Designing a minibinder for a bacterial polymerase nucleotidyl transferase domain-containing protein

Target sequence: MVTLKDAREVSSEIVRTLQPISVIVFGSVAKEGIGEDLDLLIISEDSKGDARGLNNLLSKHLRGFYKRFAIDPFIVPVSKLREYFLRGSPFLRLIQNEGRSL

Starting binder: QDIEDRLRELFRNASSEEEAEEAAERFVEEMEENEEVRSISRSDLLVNEETGQVLFIFVVTLPSGRRLLLFASRQ

Folding the sequences together gives this model.
């Protein structure tokens, strides 16, 4: 099980690694303070490169946490938020309704 | 921090773009008076040209210098 305290620990490492604009927890940890998976939206500056490169870097730095619980990081460059909004993504509505900044 | 909860509350009943704009203005006013917020700005607005719906984007700067990107839209 993963708690909001665990989410803040993971977020601290993400901030050190990627210097993102924002780290947002969603799903059951955001709603209930505990869950089986840690679902994270990571909004990155476009200047940091594409999501694939950032995911590779992050997985190296989160390796210790993966031994403790499942983490589902979704790295989204800030320019991609426009695409999600224009497509009517249910994901943005979910984040608006239940997301919590870490 | 209750910043996200307050944003959600202000937009909960915003069912028109006029009401959403009013909610956005009120959120900015409240954050400007919030002692735990160093500054707030509205970023560039994103408009869905097919629906006319606006995605409001805010940058909140905390006393530590950390910036939060927040967003909301009408119901």
């Amino acid at each position: 099980m993963v708690t909001l305290k665990d989410a803040r620990e993971v977020s601290s490492e993400i901030v050190r690694t990627l210097q993102p604009i924002s780290v947002i927890v969603f799903g059951s940890v955001a709603k209930e303070g505990i869950g089986e998976d840690l679902d994270l939206l990571i909004i990155s500056e476009d200047s940091k490169g594409d999501a694939r490169g950032l995911n590779n870097l992050l997985s190296k730095h989160l390796r210790g946490f993966y031994k403790r619980f499942a983490i589902d990081p979704f790295i989204v460059p800030v320019s991609k938020l426009r695409e999600y909004f224009l497509r009517g993504s249910p994901f943005l509505r979910l984040i608006q309704n239940e997301g919590r900044s870490l | 921090q209750d910043i996200e909860d307050r944003l959600r509350e202000l937009f909960r009943n915003a069912s028109s773009e006029e009401e959403a704009e009013e909610a956005a203005e009120r959120f900015v006013e409240e954050m400007e008076e919030n002692e735990e917020v160093r500054s707030i700005s509205r970023s560039d607005l994103l408009v869905n040209e097919e629906t006319g719906q606006v995605l409001f984007i805010f940058v909140v700067t905390l006393p530590s210098g950390r910036r939060l990107l927040l967003f909301a839209s009408r119901q």

All structures and binding effects described here are predicted by computer rather than measured in a laboratory.

Q: Would the binder bind better or worse after E4R/R66V/A72V?

A: Worse, by prediction. In the starting design, first-helix E4 hydrogen-bonds to the target's S101, while R66 and A72, on the fourth strand, graze its L102 and Q96. The variant cannot be placed reliably on the target, and no single swap can be blamed.

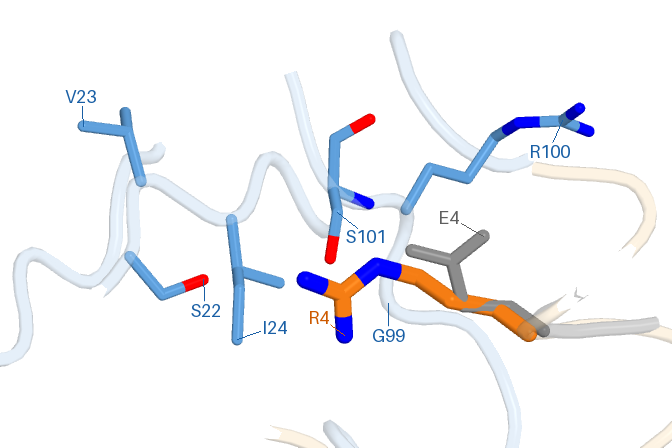
E4R overlaid on the earlier pose near target S22, I24 and S101, with the old side chain gray, the new orange and the target blue. Only one of the repeated predictions is pictured each time, with dashes for its possible hydrogen bonds; only those that persist from model to model count as bonds in the text.

Q: Would dropping R8N from the panel mean missing a better binder?

A: No, predicted binding declines. From the first helix, R8 hydrogen-bonds to the target backbone at Q96, N97 and G99 and lies against E98. Asparagine is shorter and uncharged, so it may fail to anchor the helix, though the variant's pose is too uncertain to tell.

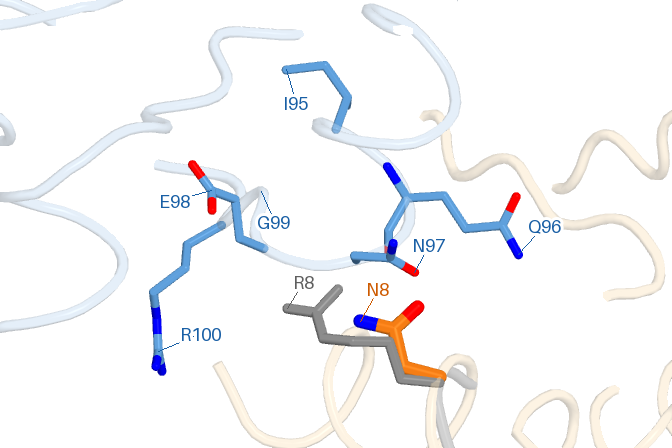
R8N overlaid on the earlier pose beside target Q96, N97, E98 and G99.

Q: Would V59Y be a gain or a loss for binding?

A: A predicted gain. Valine, on the third strand, has no consistent contact with the target, while tyrosine just reaches its I21. The ring may cover a little more nonpolar surface. This variant becomes the working design.

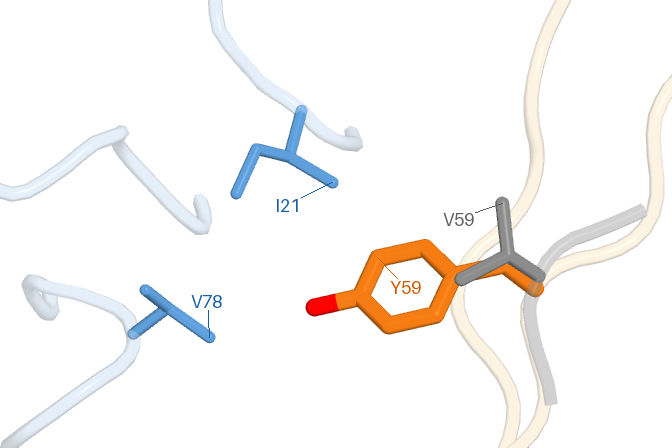
V59Y with target I21 and V78.

Q: Would binding be better or worse after L46F?

A: Better, the prediction says. On the second strand, leucine rests against the target's R82 and F85; phenylalanine meets L81 and R82 instead, plausibly filling that helical surface more fully. Binder L69 also gains a backbone hydrogen bond to target S22. The swap is kept.

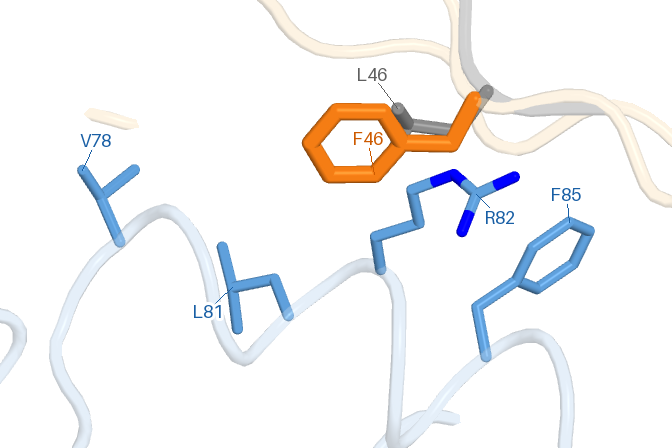
L46F with target L81, R82 and F85.

Q: Would skipping S73G cost us a better binder?

A: No, computed binding falls sharply. S73, in the binder's closing loop, hydrogen-bonds to the target's R93 and, through its backbone, to Q96. Glycine only brushes Q96, and its flexibility may loosen the loop.

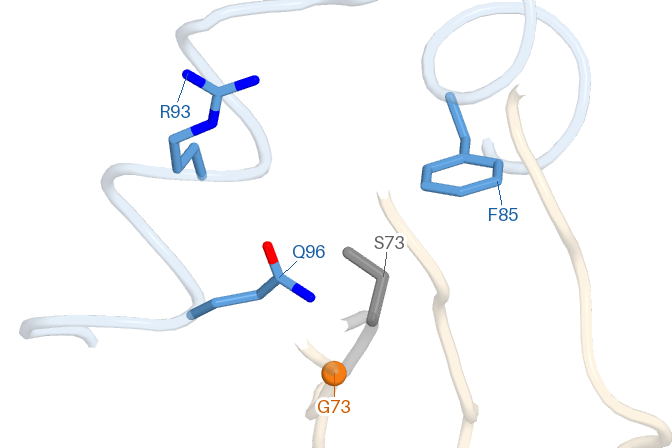
S73G with target F85, R93 and Q96.

Q: Is L69H a gain or a loss?

A: A large predicted loss. Leucine, on the fourth strand, nestles against the target's I21 and I43. Histidine still touches both, and the backbone hydrogen bond shifts from target S22 to S101. A polar ring probably suits these greasy neighbors poorly.

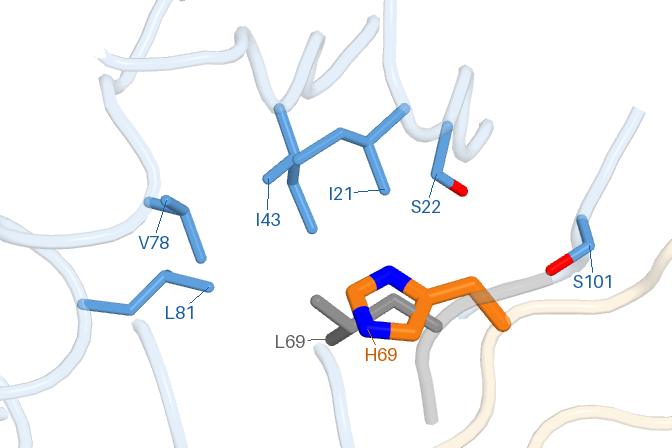
L69H with target I21, S22, I43 and S101.

Q: Would the binder do better or worse with E4L/L68Q/Q75Y?

A: Much worse, as modelled. Leucine at 4 gives up the hydrogen bonds to target S101 and only skims G99 and R100. Glutamine at 68, on the fourth strand, still touches S101, while tyrosine at the binder's tip loses a faint contact with target R93. The lost bonds may matter, but the swaps cannot be separated.

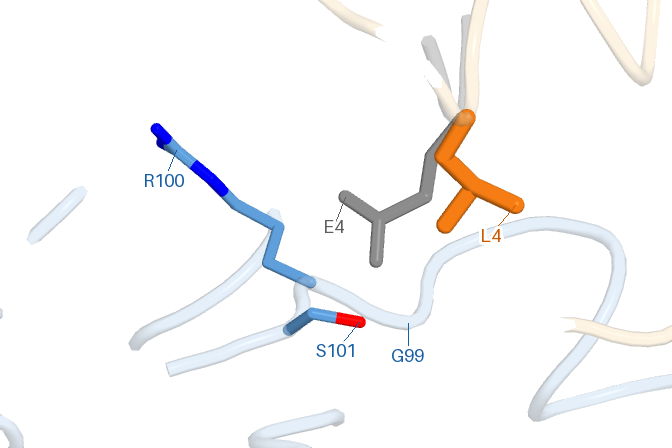
E4L with target G99, R100 and S101.

Q: If we leave out Q75N, do we miss a better binder?

A: No, it is expected to bind about the same. The terminal glutamine only grazes the target's R93, and asparagine has no lasting contact, so little seems at stake. The working design keeps Q75.

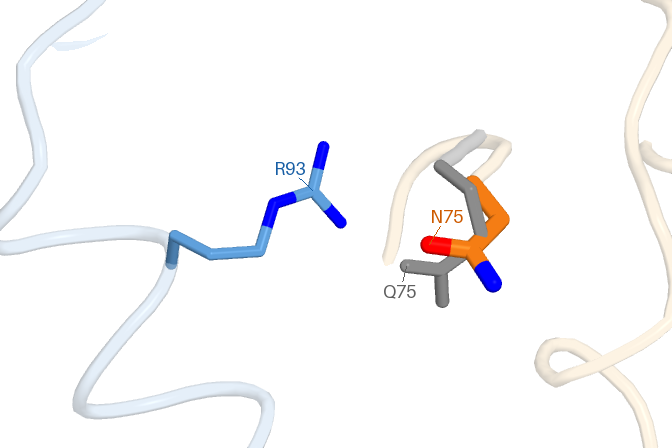
Q75N with target R93.

Q: Would L69F count as a gain or a loss?

A: Neither, by prediction. Phenylalanine keeps leucine's contacts with target I21 and I43 and reaches L81, but the backbone hydrogen bond to S22 goes. Histidine loses that bond too and fares far worse, suggesting that nonpolar character is what counts here. L69 stays.

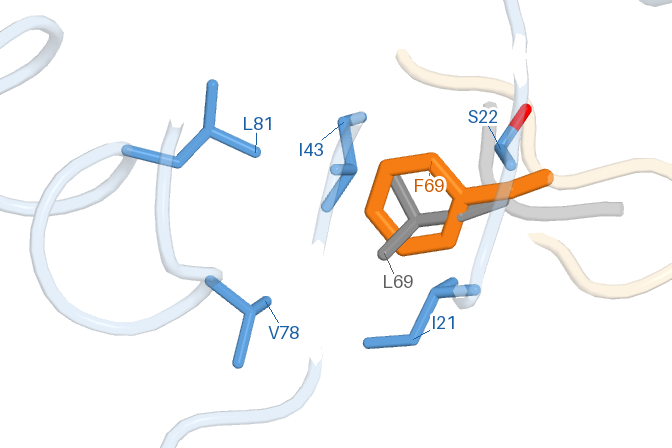
L69F with target I21, S22, I43 and L81.

Q: Would binding be better or worse after I57L?

A: Better, as computed. Isoleucine on the third strand makes no regular target contact, whereas leucine lightly touches the target's V78 and L81. Binder N48 and T51 also gain hydrogen bonds to the backbone of target L86, so the different branching may help the sheet settle. The swap joins the working design.

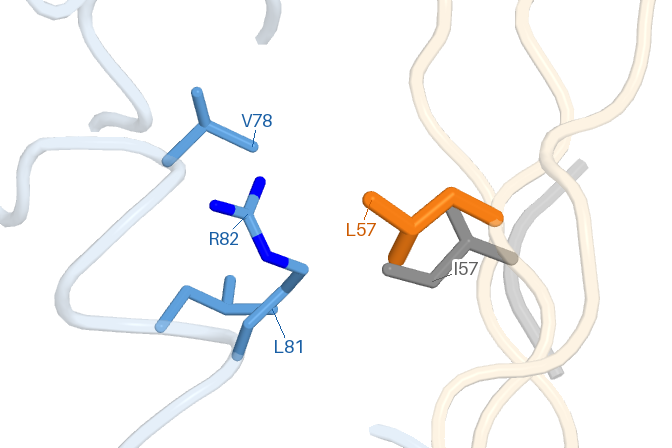
I57L with target V78, L81 and R82.

Q: With L57 in place, would passing over S73G mean missing a better binder?

A: No, predicted binding again drops steeply. Serine now leans on the target's F85, and glycine leaves just a slight touch on Q96. Since serine wins even without its earlier hydrogen bonds, loop shape may be the common explanation.

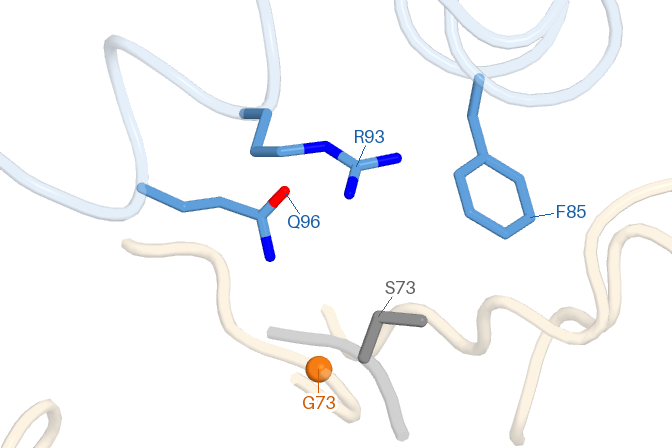
S73G in the L57 design, with target F85, R93 and Q96.

Q: Is L68E a gain or a loss for binding?

A: A large loss, the model says. Both side chains lie against the target's S101, so that contact explains little. Partly burying a negative charge may be costly, and binder N48 and T51 lose their hydrogen bonds to target L86.

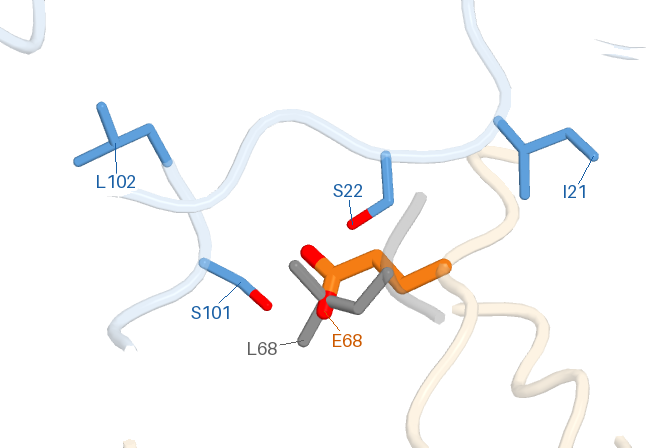
L68E with target S22, S101 and L102.

Q: Better or worse after V47Y/T51V/R66V?

A: Far worse, by prediction, with no dependable pose. In the working design, second-strand V47 grazes the target's L86, loop residue T51 hydrogen-bonds to that residue's backbone, and R66 rests on target L102. Valine cannot replace threonine's hydroxyl. R66V has now appeared in two poorer variants, but never alone, so its role is unproven.

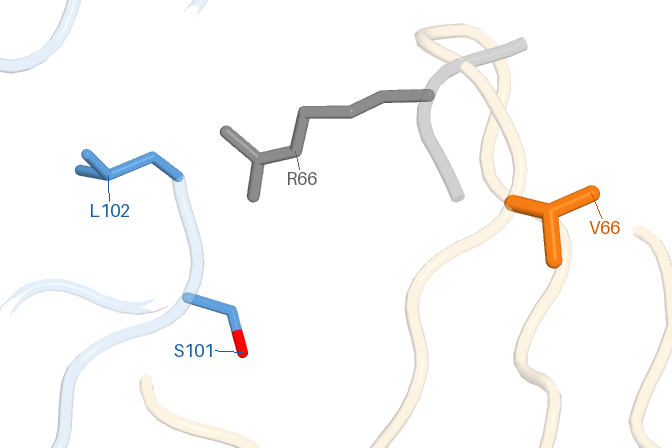
R66V overlaid on the earlier pose beside target S101 and L102.

Q: Would dropping E4Y/P63R/L68H mean missing a better binder?

A: Yes, keep it; predicted binding is far better. Tyrosine at 4 trades glutamate's hydrogen bonds to target S101 for contact with I24, I95, Q96 and G99, a partly nonpolar patch suited to a broad ring. Histidine at 68 hydrogen-bonds to S101, where leucine only touched it, and also meets target L102. Loop position 63 stays clear of the target. The swaps at 4 and 68 may complement each other, but none is isolated, and all three enter the working design.

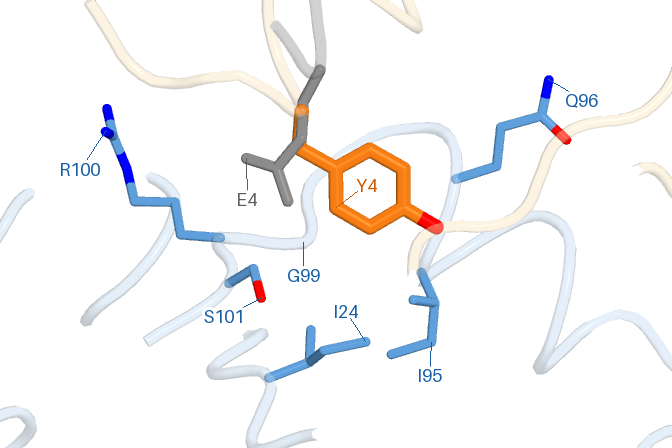
E4Y with target I24, I95, Q96, G99 and S101.

Q: Would R8Q be a gain or a loss?

A: A large predicted loss. Glutamine preserves arginine's hydrogen bonds to the target backbone at Q96 and G99 but no longer touches E98. As with asparagine, losing length and positive charge near that acidic residue may be the cost.

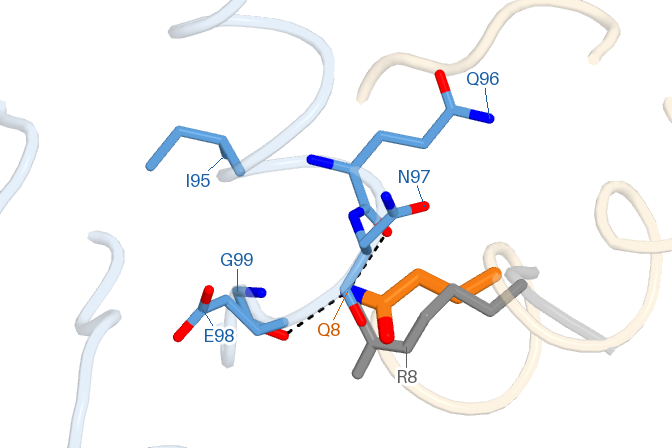
R8Q with target Q96, N97, E98 and G99.

Q: Would the binder bind better or worse after F46W/L69K/F71Y?

A: Much worse, apparently, and the prediction settles on no trustworthy pose. Beforehand, F46 covers the target's L81, R82 and F85, L69 meets its I21 and I43, and fourth-strand F71 sits among its L41, L81, L92 and I95. Extra bulk, a charge and a hydroxyl could each disturb these largely greasy sites, so the culprit is unknown.

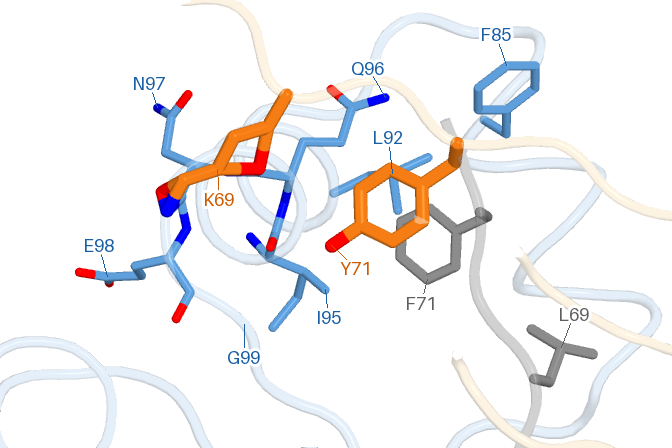
F71Y and L69K with target F85, L92, I95 and Q96.

The best design carries E4Y/L46F/I57L/V59Y/P63R/L68H. It is predicted to bind far better than the start, with a confidently modelled interface.

Final binder: QDIYDRLRELFRNASSEEEAEEAAERFVEEMEENEEVRSISRSDLFVNEETGQVLFLFYVTLRSGRRHLLFASRQ

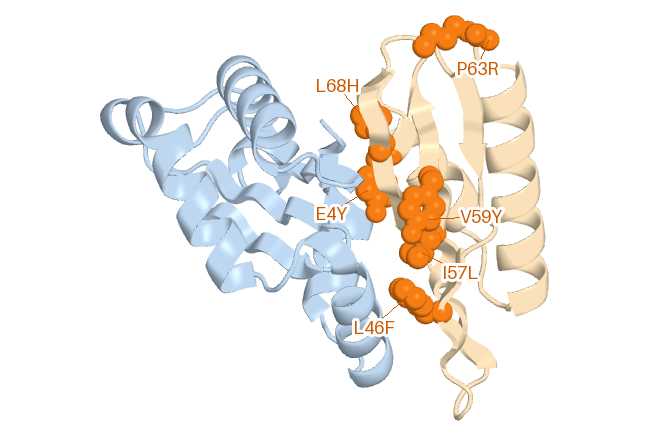
The final complex, with the target pale blue, the binder pale orange and side chains changed from the start as orange spheres.

For this target, the predictions favor a nonpolar binder sheet: F46 against the target's L81, R82 and F85, leucine or phenylalanine at 69 against its I21 and I43, and F71 beside its L92 and I95, supported by L57 and Y59. Around that core, they favor R8 near target E98, serine at 73, and Y4 with H68, a pairing tested only alongside R63. They disfavor shorter neutral side chains at 8, glutamate at 68, histidine at 69 and glycine at 73.